The target is a helix-turn-helix transcriptional regulator from Brevundimonas.

Target sequence: MEQPDGPDWYLHEWFATAGLKQHDLVTKLDYPKNTANRLWHGLQPFRRDHIQAISELLNIRPHELLMHPEEAMRIRRLEAAVREVAKEEAVPVVKATAESKKPTGRAA

Starting antibody Fv, with heavy chain (HC) and light chain (LC) each numbered sequentially: VH: QITLKESGPTLVKPTQTLTLTCTVSGFSLTSNIVNWIRQPPGKALEWLGVILTSGTKIYNAAFMSRLTITKDNSKNQVVLTMNNMDPVDTATYYCARRSLSLPHTSGDYWGQGTLVTVSS VL: DIQMTQSPSSLSASVGDRVTITCKASQDIIIQLAWYQQKPGKAPKLLIYDAASRATGVPDRFSGSGYGTDFTFTISSLQPEDIATYFCQQGLIVPLTFGQGTKLEIK

Structure prediction before any mutation:
Amino acid sequence: MEQPDGPDWYLHEWFATAGLKQHDLVTKLDYPKNTANRLWHGLQPFRRDHIQAISELLNIRPHELLMHPEEAMRIRRLEAAVREVAKEEAVPVVKATAESKKPTGRAA
Amino acid sequence: QITLKESGPTLVKPTQTLTLTCTVSGFSLTSNIVNWIRQPPGKALEWLGVILTSGTKIYNAAFMSRLTITKDNSKNQVVLTMNNMDPVDTATYYCARRSLSLPHTSGDYWGQGTLVTVSS
Amino acid sequence: DIQMTQSPSSLSASVGDRVTITCKASQDIIIQLAWYQQKPGKAPKLLIYDAASRATGVPDRFSGSGYGTDFTFTISSLQPEDIATYFCQQGLIVPLTFGQGTKLEIK
Repeated sequence: MEQPDGPDWYLHEWFATAGLKQHDLVTKLDYPKNTANRLWHGLQPFRRDHIQAISELLNIRPHELLMHPEEAMRIRRLEAAVREVAKEEAVPVVKATAESKKPTGRAA
Repeated sequence: QITLKESGPTLVKPTQTLTLTCTVSGFSLTSNIVNWIRQPPGKALEWLGVILTSGTKIYNAAFMSRLTITKDNSKNQVVLTMNNMDPVDTATYYCARRSLSLPHTSGDYWGQGTLVTVSS
Repeated sequence: DIQMTQSPSSLSASVGDRVTITCKASQDIIIQLAWYQQKPGKAPKLLIYDAASRATGVPDRFSGSGYGTDFTFTISSLQPEDIATYFCQQGLIVPLTFGQGTKLEIK
């Protein structure tokens, strides 16, 4: 029969990273067996409550369900790398923190 | 301001049931989840479980036979029930908020904890 | 379950020292690792999430790094108020698991 319109999520790939299988939708999320089967095989649209429950189970951000785990991990790694570079570039010269913004010895 | 506070008995006899209530303020249980974690004296933290925003419960398998977590979104309460308490269950019990923006943590805000002693 | 092993179990350092604590996961957890500080008699406080991201309000002297199974937590210049036990925690697979902790003392 006809599959839902639009892109599917990466449910299988994410479950594989966590060692989870189709039946874990039933045993861990208490979904009815036919709901679990239809979600697993892309035979019904996924809803906001499915995204929330599954992302919470996987302990990932909701939007990451719409990208491959390898892509999501690459993005997280890039975020971490950018923060390492930003710390090095944010030398104490930017030390105009709220606490040190009131210099008393201004020579103007 | 975000707060969590654990309340319940501090002394429990072996075989009795422990009931702890986490009362939260400053955030909604419809968009945040609350973990339960414990710390036996001098030992590592142990994650006990969580009730998801949907009401789905996830328990640490080591405790799942005697652990129940429930919540009441309108009362801002999350309740831990643990049956058949034993002296090895003596620990400080914490509840902690996990926001949707920080999914890989046990919590960005923690309650002060409550020490539960299990002894005759 | 994923076991988290910290090293060292305790250490003593002077104010101003660079302090390094390591955490090893029994399997690949990618970057899903958090670091917590627990001062005596207090609840844990989140310092680092996603291996290297500082939580809001956490001073710049606290940092984290690592990927896969080997992670490092660093205090660049130890302050007197940093006396605490520090824990790592993996967030990839339930049950969430914690390292046994590293007790940090000032000489």

All structures and binding effects here are computed predictions, not experimental measurements.

## Variant 1: HC 56 and 104

HC threonine 56 to alanine with HC histidine 104 to tyrosine gives a predicted stronger binder than the starting design, our first reference. In CDR-H3, His104 hydrogen-bonds to the backbone of target Asn59, whereas the longer Tyr104 bonds to target Glu64 and Arg76. In CDR-H2, Ala56 keeps threonine's contact with target Leu29. The new bonds may help, but neither mutation is tested alone. Both carry forward.

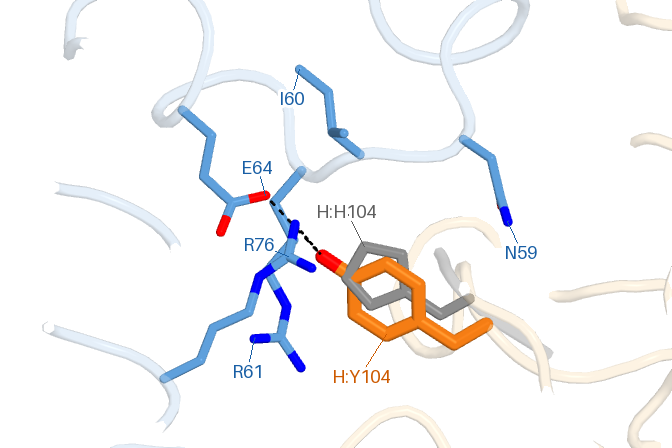
HC histidine 104 (gray) to tyrosine (orange), with target residues including Asn59, Glu64 and Arg76 (blue). Each close-up shows one of several predicted models, with close polar atoms joined by dashes; the description keeps to bonds found in a majority of the models.

## Variant 2: HC 104 and LC 32

HC tyrosine 104 to histidine with LC glutamine 32 to histidine appears to impair predicted binding. HC His104 gives up both tyrosine hydrogen bonds and only grazes the target. LC His32, in CDR-L1, gains a bond to target Arg76, apparently too little compensation. The reference stays.

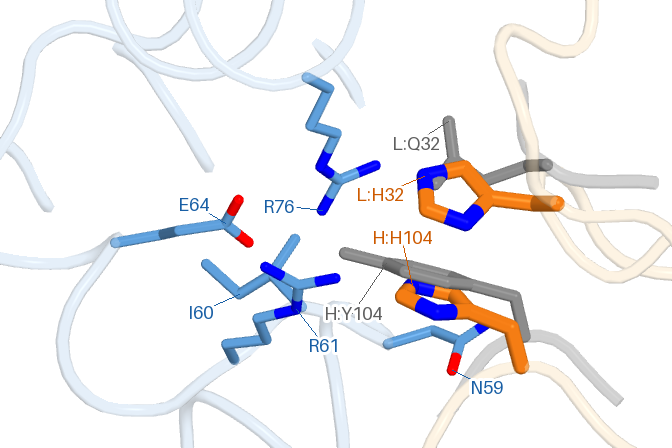
HC tyrosine 104 and LC glutamine 32 to histidine, with target Asn59, Glu64 and Arg76.

## Variant 3: HC 58 and 101

If HC isoleucine 58 to tyrosine and HC serine 101 to arginine go ahead, the reference is expected to be matched as a binder. HC Tyr58 still rests against target Leu57 and adds a hydrogen bond to its backbone, while HC Arg101 loses serine's faint contact with target Arg61. Neither is kept.

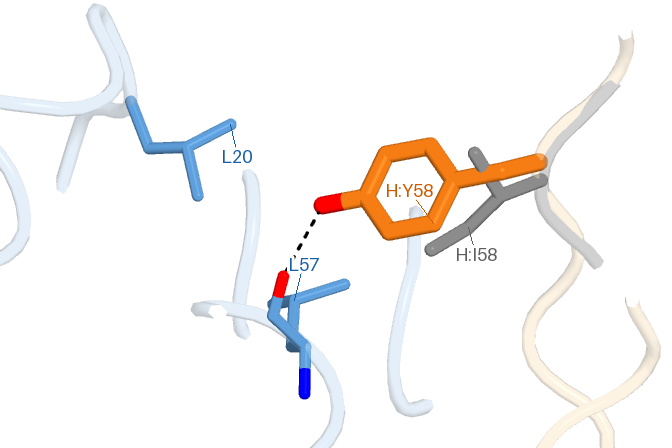
HC isoleucine 58 to tyrosine, with target Leu20 and Leu57.

## Variant 4: HC 53 and LC 31

The variant with HC threonine 53 to glutamine and LC isoleucine 31 to asparagine is predicted to bind far more weakly than the reference. HC Thr53 hydrogen-bonds to target Gln52 and Glu56, and LC Ile31 meets target Ala80. The variant cannot be placed reliably, so disruption of these contacts is only an inference. It is dropped.

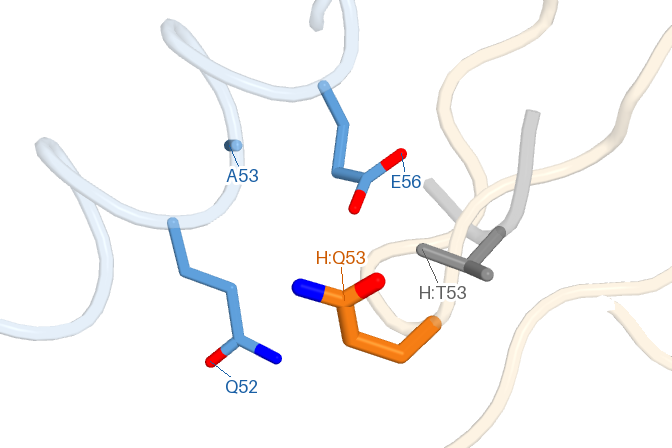
HC threonine 53 to glutamine, with target Gln52, Ala53 and Glu56.

## Variant 5: LC 30 and 96

LC isoleucine 30 to leucine with LC leucine 96 to tyrosine appears to improve predicted binding greatly. LC Leu30 keeps target Met73 but trades Arg76 and Arg77 for Thr17. In CDR-L3, the larger Tyr96 lies against target Asn59, which leucine hardly reaches.

The pose also shifts: HC Arg98 gains a bond to the backbone of target Glu56, while LC salt bridges to target Arg61 and Arg77 disappear. The gain may therefore reflect overall fit. Both mutations enter the reference.

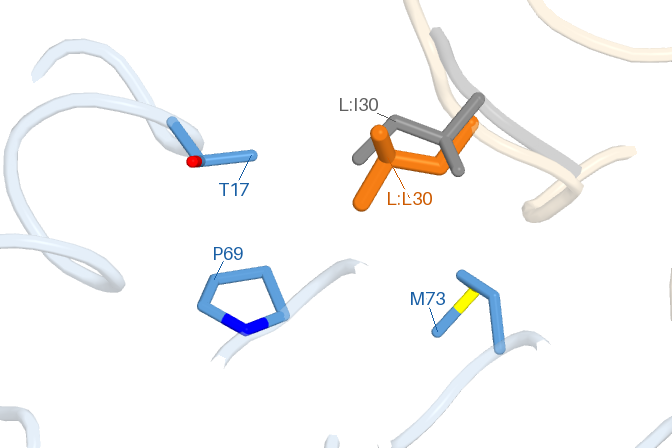
LC isoleucine 30 to leucine, with target Thr17, Pro69 and Met73.

## Variant 6: HC 54 and LC 49

With HC serine 54 to tyrosine and LC tyrosine 49 to glutamate, binding is expected to match the reference. HC Tyr54 reaches target Gln52 and Ala53, but HC Thr53 loses its bond to that glutamine, and LC framework position 49 loses its bond to target Arg83. Gains and losses may cancel, and the reference stands.

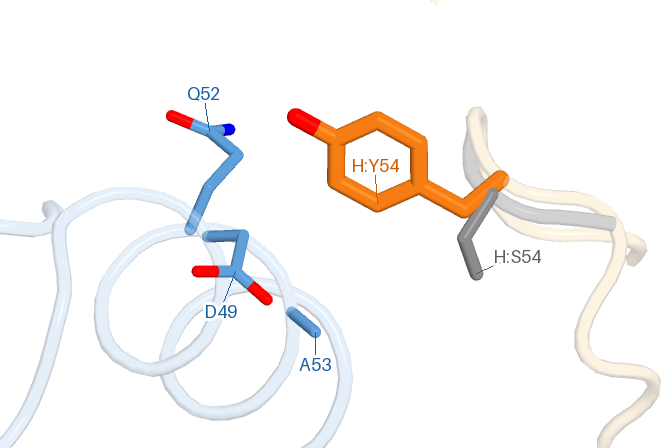
HC serine 54 to tyrosine, with target Asp49, Gln52 and Ala53.

## Variant 7: HC 58 and 103

HC isoleucine 58 to valine with HC proline 103 to alanine is modelled as about as good a binder as the reference. The shorter HC Val58 retreats from target Lys28 and Leu57. HC Ala103 exchanges proline's contacts along the target's Asn59–Arg61 loop for Arg76. The contacts do not explain why this costs so little. Neither is adopted.

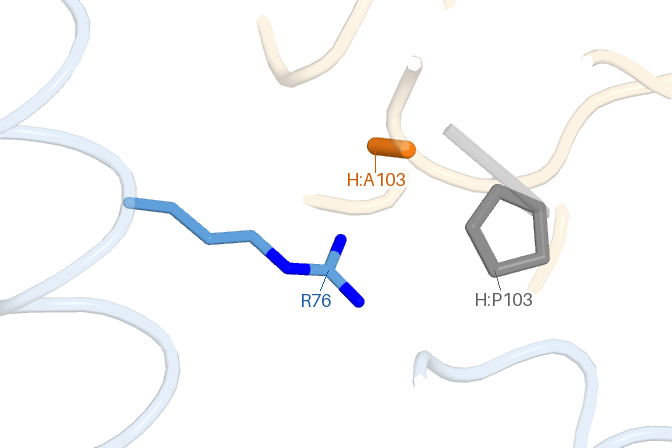
HC proline 103 to alanine, with target Arg76.

## Variant 8: HC 98 and 101

HC arginine 98 to glycine with HC serine 101 to aspartate appears to impair predicted binding severely. HC Arg98 hydrogen-bonds to target Asn59 and the Glu56 backbone, whereas neither new residue holds a contact. Since the serine is peripheral, losing arginine is the likelier cause, and glycine may also loosen CDR-H3. The pair is discarded.

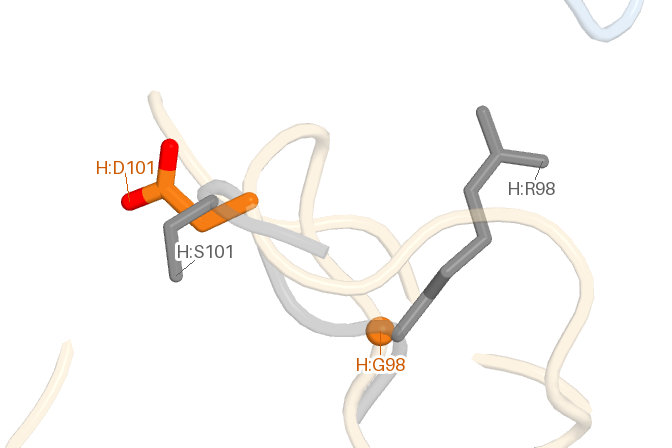
HC arginine 98 to glycine and serine 101 to aspartate, with no target residue close enough to draw.

## Variant 9: HC 98 and 103

If HC arginine 98 to leucine and HC proline 103 to phenylalanine go ahead, the reference is predicted to remain the better binder. Leucine's nonpolar side chain cannot replace arginine's hydrogen bonds, and phenylalanine loses proline's hold on the target's Asn59–Arg61 loop. Either loss could matter, and neither mutation is kept.

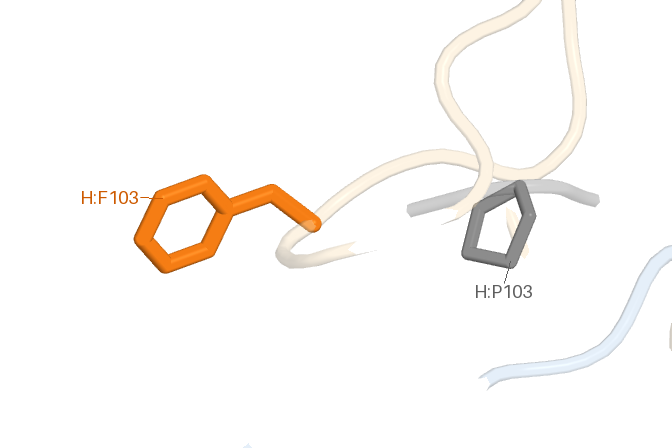
HC proline 103 to phenylalanine, with no target residue within drawing range.

## Variant 10: HC 101 and LC 31

Versus the reference, the variant with HC serine 101 to asparagine and LC isoleucine 31 to glutamate is the weaker predicted binder. HC position 101 still just brushes target Arg61. LC Glu31 forms a salt bridge with target Arg77 but loses Arg76, and LC Gly66 loses its backbone bond to target Arg77. Placing a charge against target Met73 may cost more than the bridge returns. The reference stays.

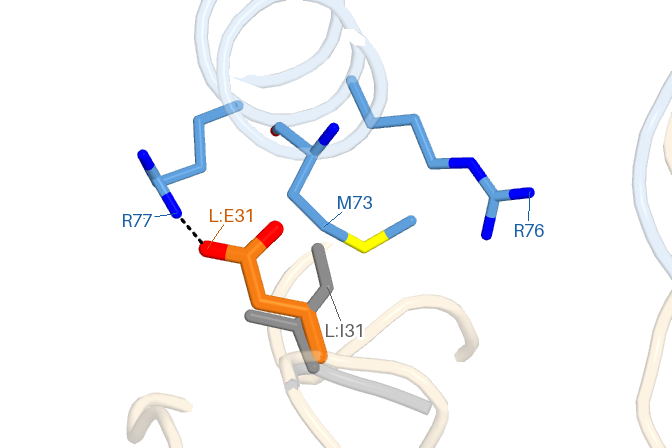
LC isoleucine 31 to glutamate, with target Met73, Arg76 and Arg77.

## Variant 11: HC 58 and LC 49

HC isoleucine 58 to valine with LC tyrosine 49 to tryptophan appears to leave predicted binding about the same. Valine again loosens contact with target Lys28 and Leu57, while tryptophan leans against target Arg83 in place of tyrosine's hydrogen bond. Neither carries forward.

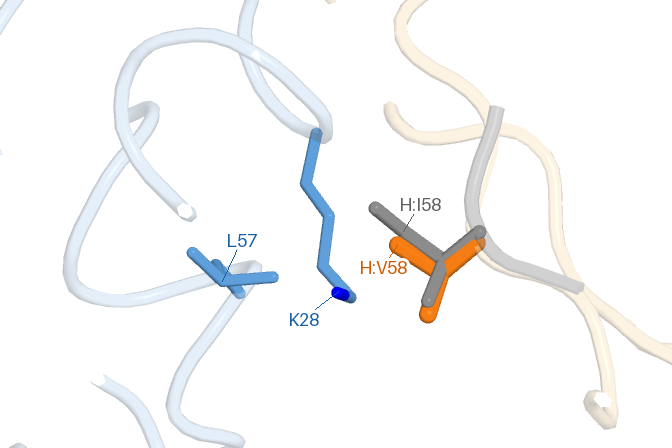
HC isoleucine 58 to valine, with target Lys28 and Leu57.

## Variant 12: LC 30 and 31

With LC leucine 30 to tryptophan and LC isoleucine 31 to arginine, the reference is expected to be matched. LC Trp30 adds target Pro69 and Glu70 to leucine's contacts, and LC Arg31 retains isoleucine's partners. Backbone bonds from HC Pro103 and LC Gly66 are lost, perhaps offsetting the added surface. The reference is unchanged.

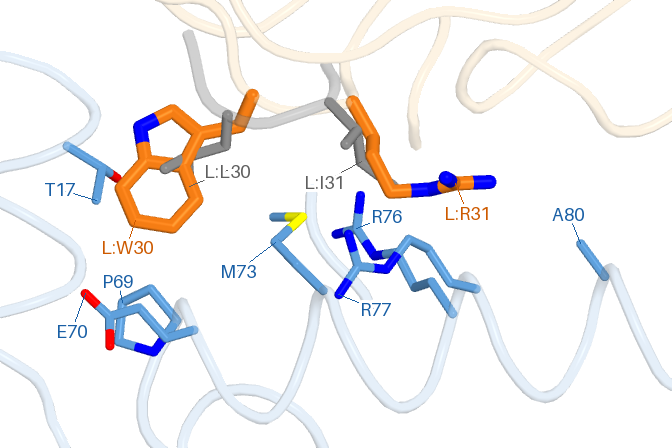
LC leucine 30 to tryptophan and isoleucine 31 to arginine, with target Thr17, Pro69, Glu70, Met73, Arg76 and Arg77.

## Variant 13: HC 33 and 104

Versus the reference, the variant with HC isoleucine 33 to leucine and HC tyrosine 104 to histidine is the stronger predicted binder. In CDR-H1, Leu33 touches target Glu56 just as isoleucine does. HC His104 keeps the bond to target Arg76 but loses Ile60 and Arg61. These contacts do not explain the gain. Histidine also features in variant 2, so the partner mutation or the shifted pose may make the difference. Both mutations carry forward.

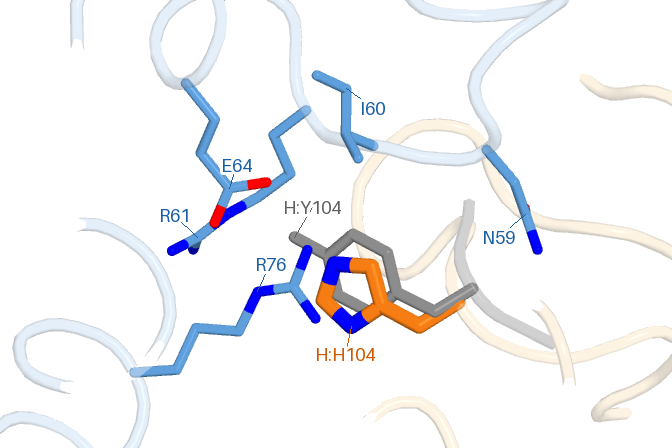
HC tyrosine 104 to histidine, with target Ile60, Arg61 and Arg76.

## Variant 14: HC 26 and LC 49

HC glycine 26 to alanine with LC tyrosine 49 to tryptophan appears to have essentially no effect on predicted binding. HC position 26 makes no lasting target contact either way. Tryptophan meets target Arg83 more fully than tyrosine, without evident benefit. Neither is retained.

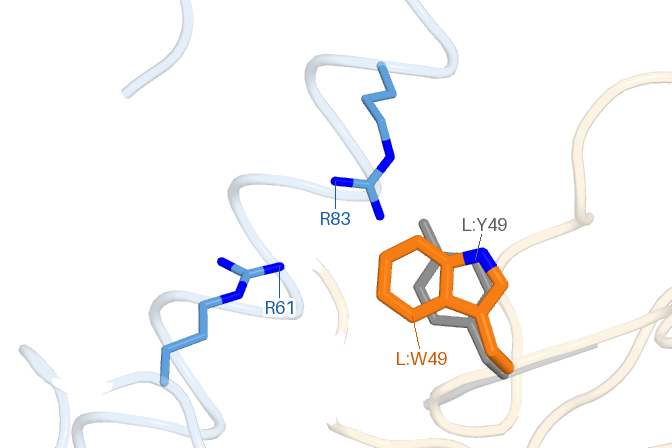
LC tyrosine 49 to tryptophan, with target Arg61 and Arg83.

## Variant 15: HC 100 and 101

If HC leucine 100 to tyrosine and HC serine 101 to aspartate go ahead, predicted binding matches the reference, which stays. HC position 100 moves from target Glu56 to Pro62, and HC Pro103 releases target Asn59. HC Asp101, like serine, only skims target Arg61. Its tolerance here further suggests that variant 8 suffers from losing HC Arg98.

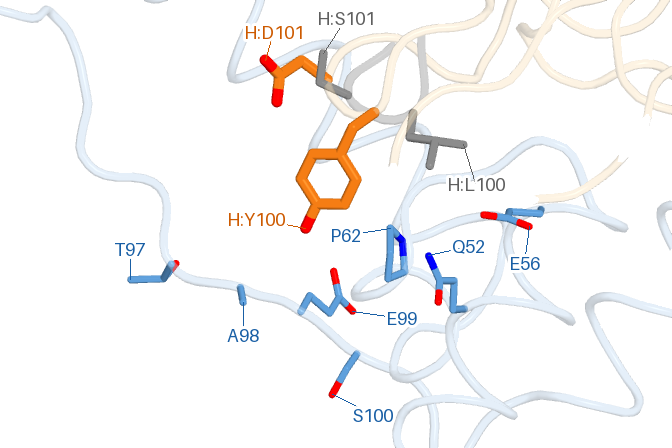
HC leucine 100 to tyrosine and serine 101 to aspartate, with target Gln52, Glu56 and Pro62.

## What the predictions favor

Variant 13 is the best overall, with a confidently modelled interface and far better predicted binding than the start. It carries HC isoleucine 33 to leucine, HC threonine 56 to alanine, LC isoleucine 30 to leucine and LC leucine 96 to tyrosine.

Final sequence: VH: QITLKESGPTLVKPTQTLTLTCTVSGFSLTSNLVNWIRQPPGKALEWLGVILTSGAKIYNAAFMSRLTITKDNSKNQVVLTMNNMDPVDTATYYCARRSLSLPHTSGDYWGQGTLVTVSS VL: DIQMTQSPSSLSASVGDRVTITCKASQDILIQLAWYQQKPGKAPKLLIYDAASRATGVPDRFSGSGYGTDFTFTISSLQPEDIATYFCQQGLIVPYTFGQGTKLEIK

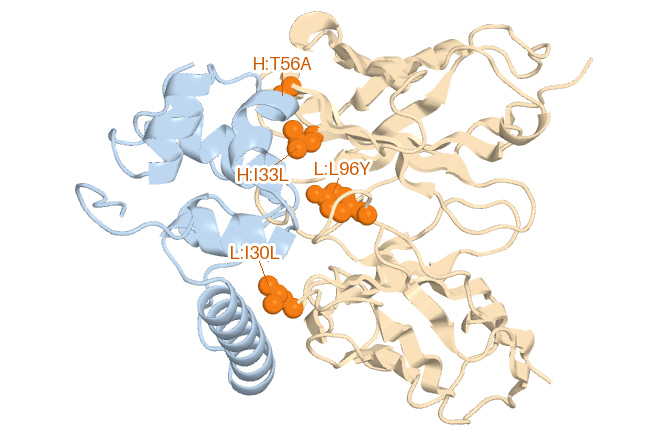
The final complex, with the target pale blue, the binder pale orange and side chains that differ from the start as orange spheres.

The predictions favor a hydrogen-bonding core around target Glu56 and Asn59, supplied by a small hydroxyl side chain at HC 53 and arginine at HC 98. Leucine at HC 33 and an aromatic ring at LC 96 lie against the same two residues. Along the target helix bearing Met73, Arg76 and Arg77, they favor substantial nonpolar surface at LC 30 and 31, with histidine or tyrosine at HC 104 bonding to target Arg76. Because the mutations come in pairs, these individual preferences remain inferences.

The changes to avoid are those accompanying weaker predicted binding, chiefly removing HC Arg98, lengthening HC Thr53, and putting asparagine or glutamate at LC 31. Phenylalanine at HC 103 and histidine at LC 32 are also suspect. HC 58, HC 101 and LC 49 tolerate several side chains, but extra contacts at these edges bring no clear predicted gain.